Nanobody mutations against a Cellulomonas response regulator

Target, a response regulator transcription factor from Cellulomonas (possibly a single domain): APRRAQRGGWGNLELTEREHQVLVRLRSTMTTTEIAAVLFVSTNTVKTHQRSIYRKLGVAGRRDAIRVAAERGLL

Starting binder, a 117-residue nanobody: QVQLVESGGGLVQPGGSLRLSCAASRSVSSSYNMGWYRQAPGKERESVASHLSDGSTDYADSVKGRFTISRDNAKNTVYLQMNSLKPEDTAVYYCTTVHVLTARFSWGQGTQVTVSS

Predicted starting complex, target first:
């Protein structure tokens, strides 16, 4: 089906470079403010990236995002 | 601890160019992300450009195509080439470093850029 091809083929490949940089740092003890500082963006921008990451991974929060990303070799 | 010294600010006419420099007191190559913030009178501080330790760069939308950030690791220096300057670019520009693992943050004292018609 068209949905499966889109999700199965390129969904994991659709994390942007910035989203990946946020994802990697979700494993750390850094707060959202610290991640924003490291990446030279606002805290709102980090939150927007987090929401996009969670949507793309099919998860609701930080702990599950880390677990699923590790399972998929994204970390 | 990283100490940062900015230079290269000044008064310039609209359409002109300036090159800001930021010298770090120690090696900042792979351990630090570097970048520039600016703050105009009465406005919030905003990120202008970043040069991450992995070589990637990013820019605020308002400066894309006009500003270029570069890094010279041998000199522990980051540069901001500012072309096609506009009055709205008038601000104090601050160099910053952030340690990639600890988020330890350092600011310079800032350098004034004034674009006056």
């Amino acid at each position: 089906a068209p949905r499966r091809a889109q999700r199965g083929g390129w969904g994991n490949l659709e994390l942007t470079e910035r989203e990946h940089q946020v994802l990697v740092r979700l494993r750390s003890t850094m707060t959202t403010t610290e991640i924003a500082a490291v990446l030279f963006v606002s805290t709102n921008t980090v939150k927007t990236h987090q929401r996009s990451i969670y949507r793309k991974l099919g998860v609701a929060g930080r702990r599950d995002a880390i677990r699923v990303a590790a399972e998929r070799g994204l970390l | 601890q990283v100490q940062l010294v900015e230079s290269g600010g000044g008064l310039v006419q609209p359409g002109g160019s300036l090159r800001l420099s930021c010298a770090a007191s120690r090696s900042v190559s792979s351990s630090y992300n570097m970048g520039w913030y600016r703050q105009a009178p009465g406005k919030e501080r905003e990120s202008v450009a970043s040069h991450l330790s992995d070589g990637s760069t990013d820019y605020a939308d308002s400066v894309k195509g006009r500003f270029t950030i570069s890094r010279d690791n041998a000199k522990n220096t980051v540069y901001l080439q500012m072309n096609s300057l506009k009055p709205e670019d008038t601000a104090v520009y601050y160099c910053t470093t952030v340690h990639v693992l600890t988020a330890r943050f350092s600011w310079g004292q800032g350098t004034q850029v004034t674009v006056s018609s």

The target site comprised helix residues R18, Q21, E34, A37, V38 and L39, and loop residues M30, F40 and V41. Numbering ran sequentially along each chain, without an antibody scheme. All structures and binding changes were computed predictions, not experimental observations. Each mutant was made from the baseline, the best design up to that point.

1. The first mutation was F105->M in CDR3. The starting binder had no reliable placement on the target, so F105 had no assignable contacts. With this mutation, the complex was predicted to form far more readily, and the mutant became the baseline. M105 rested against target A37. A flexible methionine may have fitted this small hydrophobic patch better than a rigid ring.

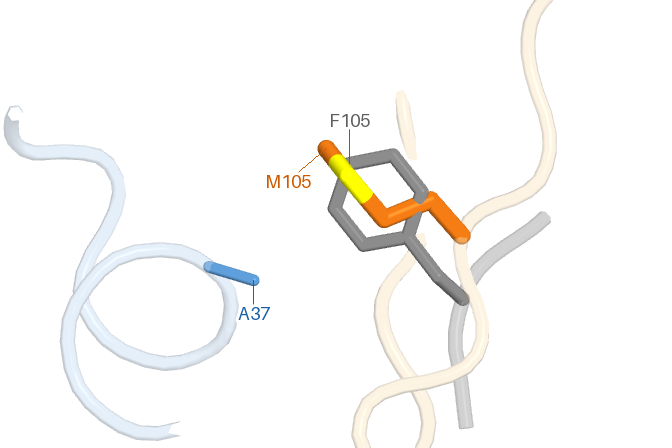
F105->M beside target A37, with the old side chain gray, the new one orange and the target blue. Here and below, any dashes link polar atoms that lie close in one sampled model; the text counts only contacts that most of the models share.

2. This mutant combined S50->R and L52->N in CDR2 with L101->H in CDR3. S50 had packed against target F40, L52 had grazed target Q21, R25, V38 and L39, and L101 had just reached target M30. Set against the baseline, it was a far weaker predicted binder and was dropped. No dependable pose emerged. Added bulk and polarity near hydrophobic residues may have hurt, but no single mutation could be blamed.

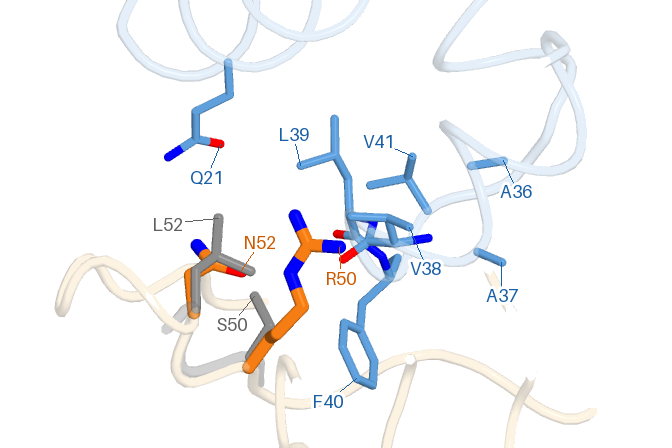
S50->R and L52->N, overlaid on the baseline pose, near target Q21 and A36 through V41.

3. S50->T added a methyl group to the binder serine lying against target F40. For predicted binding, this was very harmful, and serine stayed. The mutant could not be placed with confidence, suggesting that there was no room for a branched side chain here.

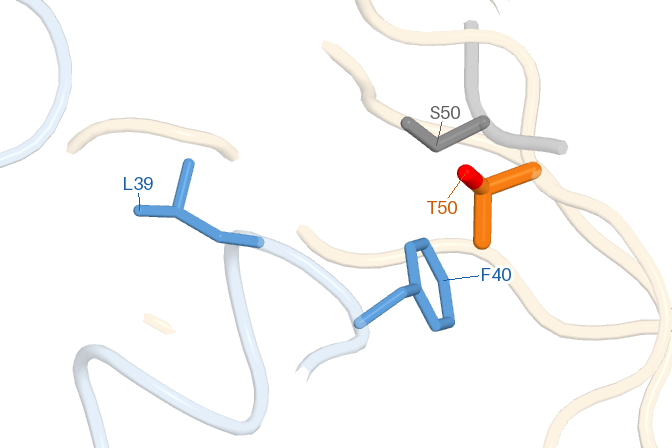
S50->T with target L39 and F40.

4. S50->N put an amide at the same contact with target F40. The modelled complex formed far less readily, and the baseline was kept. No binding geometry was established. Like threonine, asparagine is larger than serine and probably crowded the target's ring.

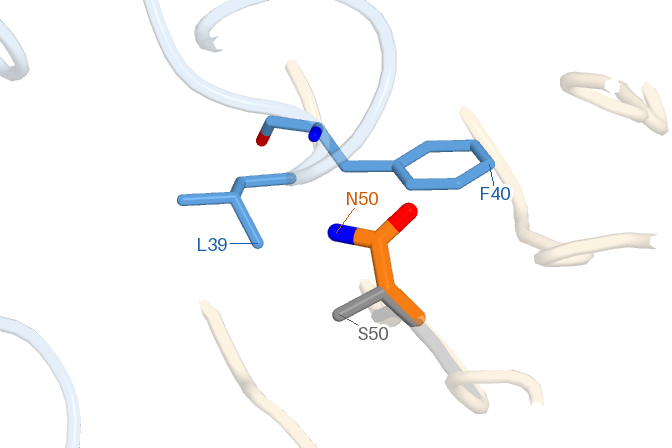
S50->N, overlaid on the baseline pose, with target L39 and F40.

5. L52->V shortened the binder leucine that skimmed target Q21, R25, V38 and L39. Relative to the baseline, the mutant was predicted to bind far more weakly and was discarded. Its pose was uncertain. Leucine's light contacts did not readily explain so large a loss, although its reach may have mattered.

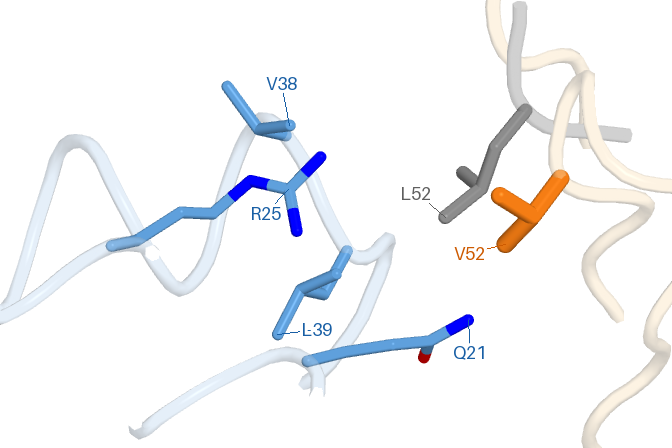
L52->V with target Q21, R25, V38 and L39.

6. N33->D in CDR1 came with L52->I and L101->V. N33 had hydrogen-bonded to the backbone of target V38, L52 had lightly touched the patch around target L39, and L101 had brushed target M30. The combination was very damaging to computed binding and was not kept. No contacts could be trusted. Aspartate lacks asparagine's side-chain hydrogen-bond donor, a possible cause that this mutant did not isolate.

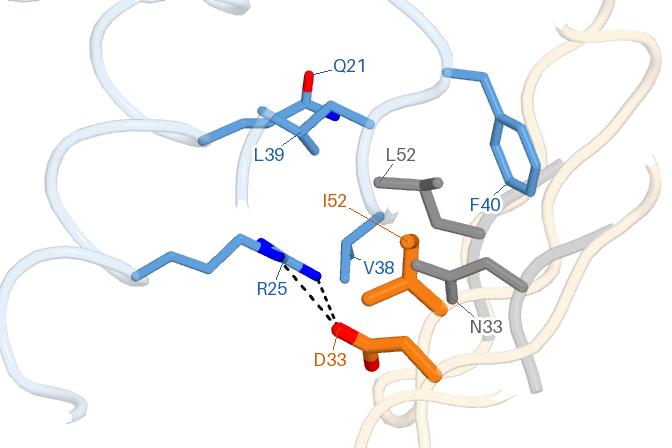
L52->I and N33->D with target Q21, R25, V38, L39 and F40.

7. N33->R replaced the binder amide bonded to the target V38 backbone with a long cationic side chain. The complex was expected to form far less readily, so asparagine remained. No convincing pose was found. Arginine can donate hydrogen bonds, but was probably too long to reproduce this one.

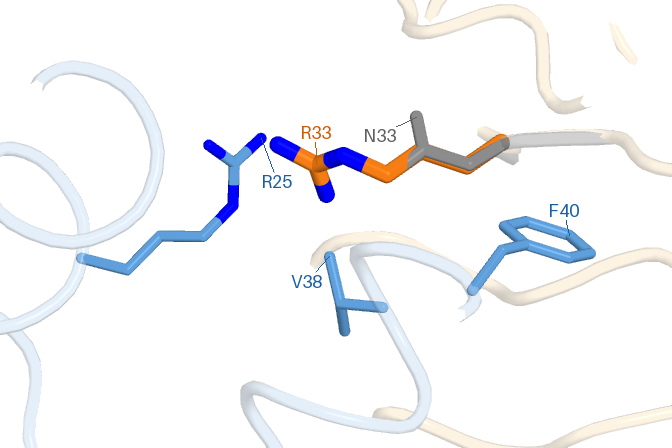
N33->R, overlaid on the baseline pose, with target R25, V38 and F40.

8. This mutant carried D58->S in CDR2, plus T96->V and L101->V in CDR3. D58 had lain against target R18 in a salt bridge, T96 had contacted target F40, and L101 had grazed target M30. It was a stronger predicted binder than the baseline, and all three mutations were carried forward. S58 only brushed R18, V96 still packed against F40, and V101 stayed marginal at M30. Swapping a hydroxyl for a methyl beside the aromatic ring may have helped, though the effects were not separated. The salt bridge was dispensable in this combination.

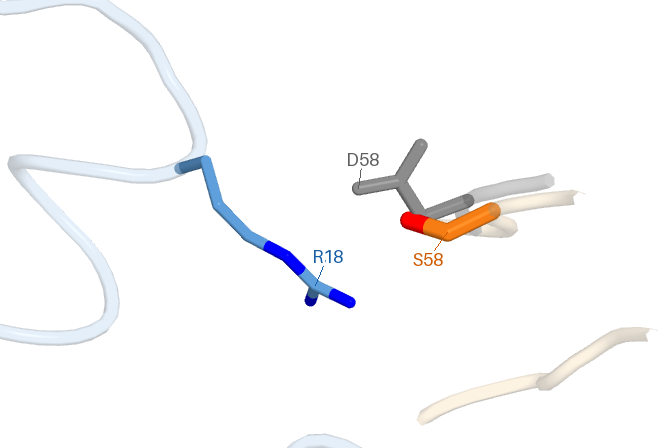
D58->S with target R18.

9. N33->T placed a shorter, branched polar residue at the hydrogen bond to the target V38 backbone. For modelled binding, it was strongly detrimental and was set aside. The binder no longer had a well-defined position. Taken with arginine, this suggested that the backbone contact required asparagine's particular length and geometry.

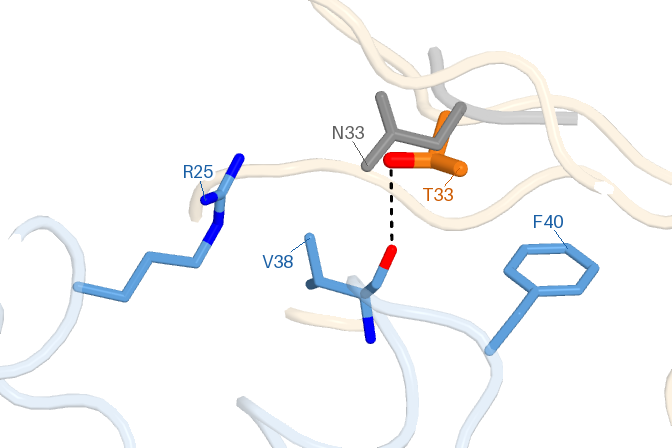
N33->T with target R25, V38 and F40.

10. A103->G removed the methyl group from a CDR3 residue that sat against target E34. The predicted complex formed far less readily, and alanine was retained. The pose became unreliable. Glycine may have both given up the packing contact and loosened the loop.

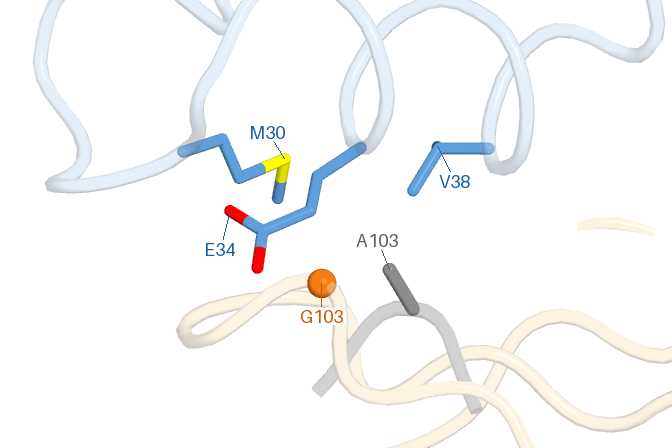
A103->G with target M30, E34 and V38.

11. L52->Y introduced a phenol where the binder's leucine lightly touched target Q21, V38 and L39. Compared with the baseline, the mutant was a far weaker binder in the prediction and was dropped. Y52 nevertheless packed against target L39 and hydrogen-bonded to its backbone and to target R18, while binder N33 gained packing with target F40. These added contacts did not explain the loss.

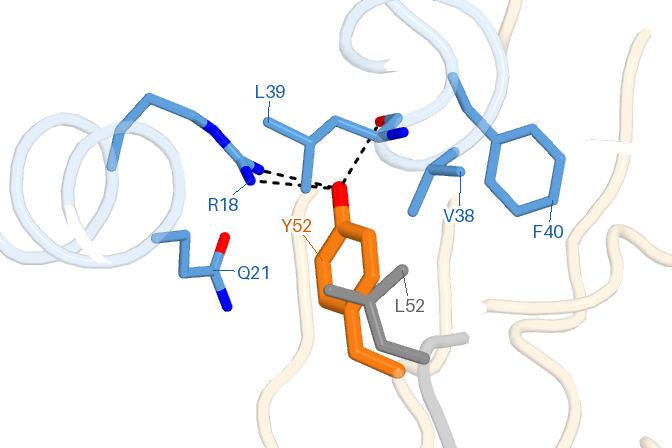
L52->Y with target R18, Q21, V38, L39 and F40.

12. S50->D put a carboxylate where the binder's serine met target F40. It was very harmful to predicted binding, and the baseline stood. No credible placement resulted. Aspartate probably shared the size problem of threonine and asparagine, with the added cost of burying a charge.

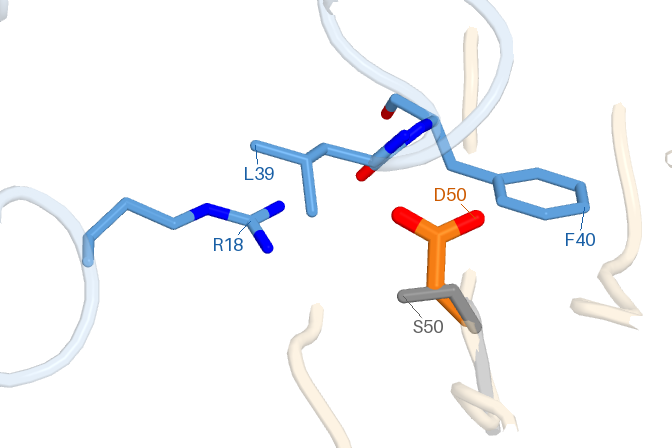
S50->D, overlaid on the baseline pose, with target R18, L39 and F40.

13. G35->Y added a large ring at a CDR1 position that had only just reached target F40. With it, the complex was computed to form far less readily, so glycine stayed. The binding mode was unresolved. Tyrosine may have filled space that the target's ring needed.

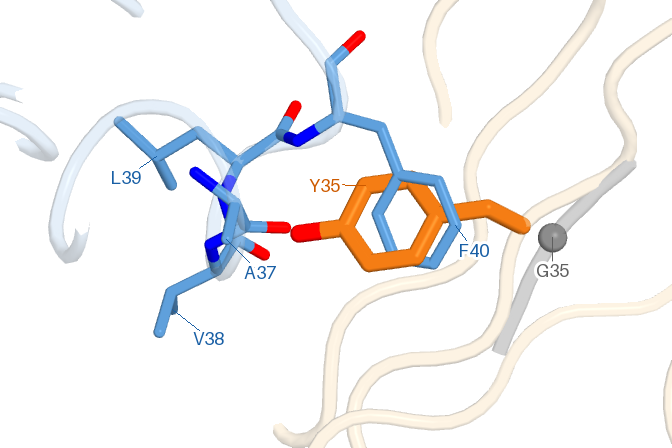
G35->Y, overlaid on the baseline pose, with target A37 through F40.

14. L52->W brought an indole to leucine's glancing contact with target Q21, V38 and L39. Against the baseline, this was a far poorer predicted binder and was rejected. It had no trustworthy pose. Together with valine and tyrosine, it suggested that shape mattered more here than hydrophobic area.

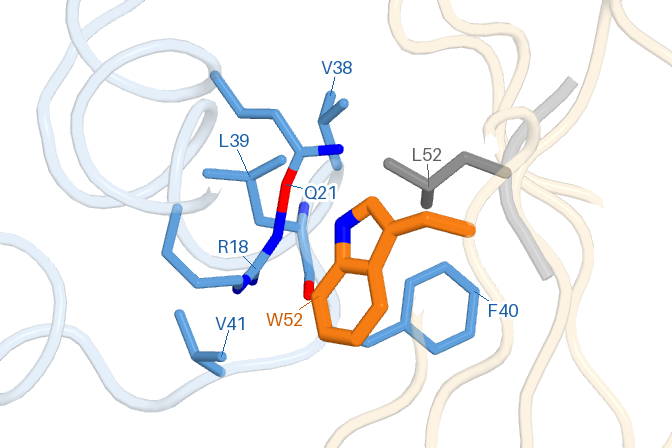
L52->W with target R18, Q21 and V38 through V41.

15. S50->G removed the binder side chain that rested on target F40. For predicted binding, this was beneficial, and the mutant became the baseline. G50 itself hardly touched F40, but binder N33 now packed against that residue, binder L52 packed against target L39, and the backbone of binder T57 hydrogen-bonded to target R18. Removing the side chain probably let the surrounding surface settle closer, consistent with the losses from every larger residue tried here.

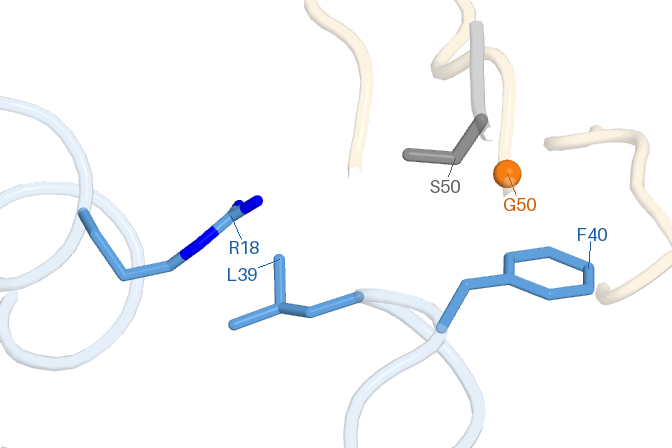
S50->G with target R18, L39 and F40.

16. M34->S, S58->L and V98->W changed all three CDRs. M34 had grazed target F40. In the new baseline, S58 had hydrogen-bonded to target R18 and the L39 backbone and packed against F40, while V98 had lain against target A37, V38 and F40. The mutant complex was predicted to form far less readily, and none of the mutations was kept. Its geometry was uncertain. Lost hydrogen bonds, an oversized tryptophan or a disturbed nanobody core could each have contributed.

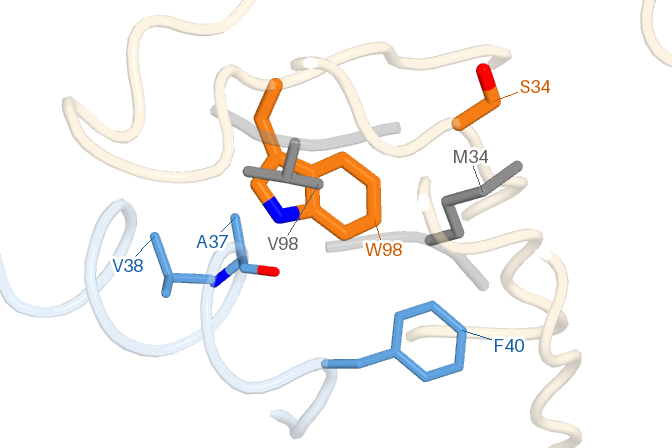
V98->W and M34->S with target A37, V38 and F40.

17. L52->F exchanged the binder leucine, now packed against target L39, for a plain aromatic ring. The mutant was a weaker predicted binder than the baseline, and leucine stayed. F52 kept the L39 contact, but binder S56 lost its hydrogen bond to target Q21, and binder S58 lost its packing with target F40. The ring apparently fitted only at the expense of its CDR2 neighbors.

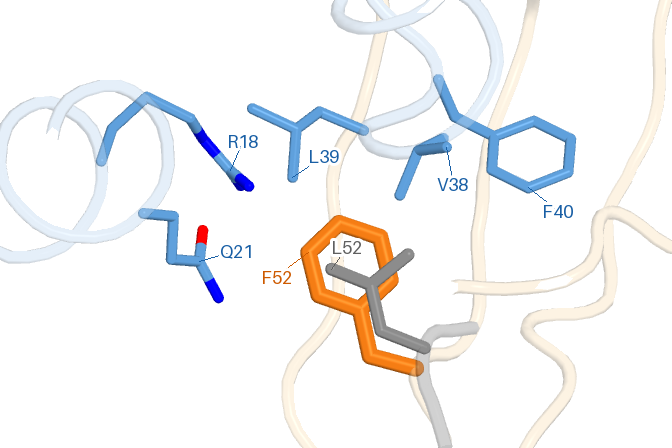
L52->F with target R18, Q21, V38, L39 and F40.

18. M34->R, T57->G and S58->D were made together. M34 had brushed target F40, the T57 backbone had bonded to target R18, and S58 had engaged target R18, L39 and F40. The set was harmful to computed binding and was not adopted. D58 packed against R18 in a salt bridge, R34 remained marginal at F40, and G57 made no lasting contact. Binder D54 replaced binder S56 as the hydrogen-bond partner of target Q21, but also came close to target E17. That repulsion and the lost hydrogen bonds may have outweighed the salt bridge.

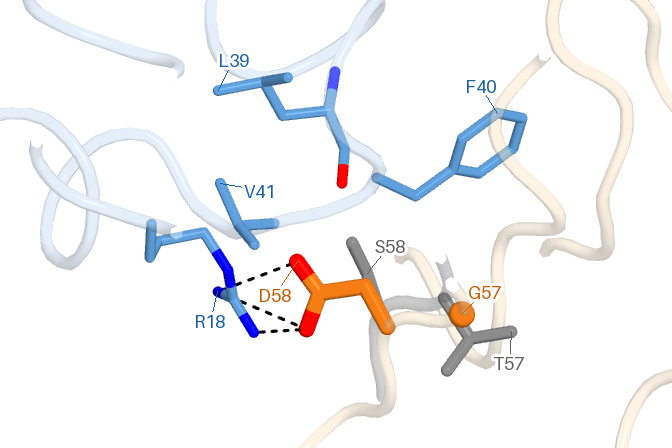
S58->D and T57->G with target R18, L39, F40 and V41.

19. This mutant combined N33->R, G35->S and S56->A. N33 had bonded to the target V38 backbone and packed against target F40, G35 had skimmed F40, and S56 had hydrogen-bonded to target Q21. The modelled complex formed far less readily, leaving the baseline unchanged. No reliable pose was obtained. N33->R had been damaging alone in an earlier baseline and may have sufficed, but the other two mutations were never tested separately.

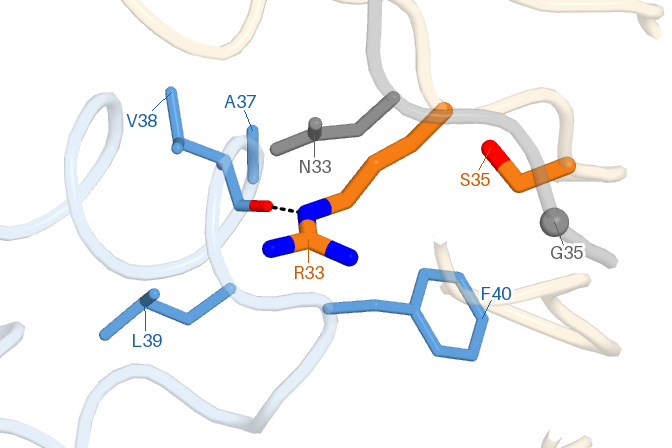
N33->R and G35->S with target A37 through F40.

The best design was mutant 15, which carried S50->G, D58->S, T96->V, L101->V and F105->M. It was predicted to bind far better than the starting nanobody, with moderate confidence in the modelled interface.

Final sequence: QVQLVESGGGLVQPGGSLRLSCAASRSVSSSYNMGWYRQAPGKERESVAGHLSDGSTSYADSVKGRFTISRDNAKNTVYLQMNSLKPEDTAVYYCVTVHVVTARMSWGQGTQVTVSS

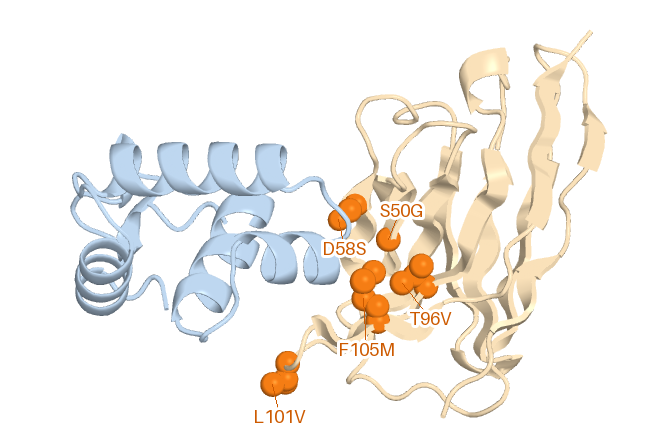
The whole final complex, with the target pale blue, the binder pale orange and side chains that differ from the start as orange spheres.

Overall, the predictions favored a binder that enclosed target F40 while leaving it room. Binder N33, S58, V96 and V98 packed around it with framework residues Y37 and S47, and S47 also hydrogen-bonded to its backbone. Glycine was preferred at binder positions 35 and 50. Along the adjoining target helix, the favored binder residues were nonpolar and nonaromatic: M105 on A37, V98 on A37 and V38, A103 on E34, and L52 on L39. The polar contacts came from short binder residues: N33 to the target V38 backbone, S56 to target Q21, the T57 backbone to target R18, and S58 to both R18 and the L39 backbone.

On the binder, the predictions disfavored residues larger than serine at 50, a bulky ring at 35, aromatic or beta-branched residues at 52, glycine at 103, and every replacement tried for N33. Serine at 58 was favored over a salt-bridging aspartate in both comparisons, although other mutations accompanied it each time.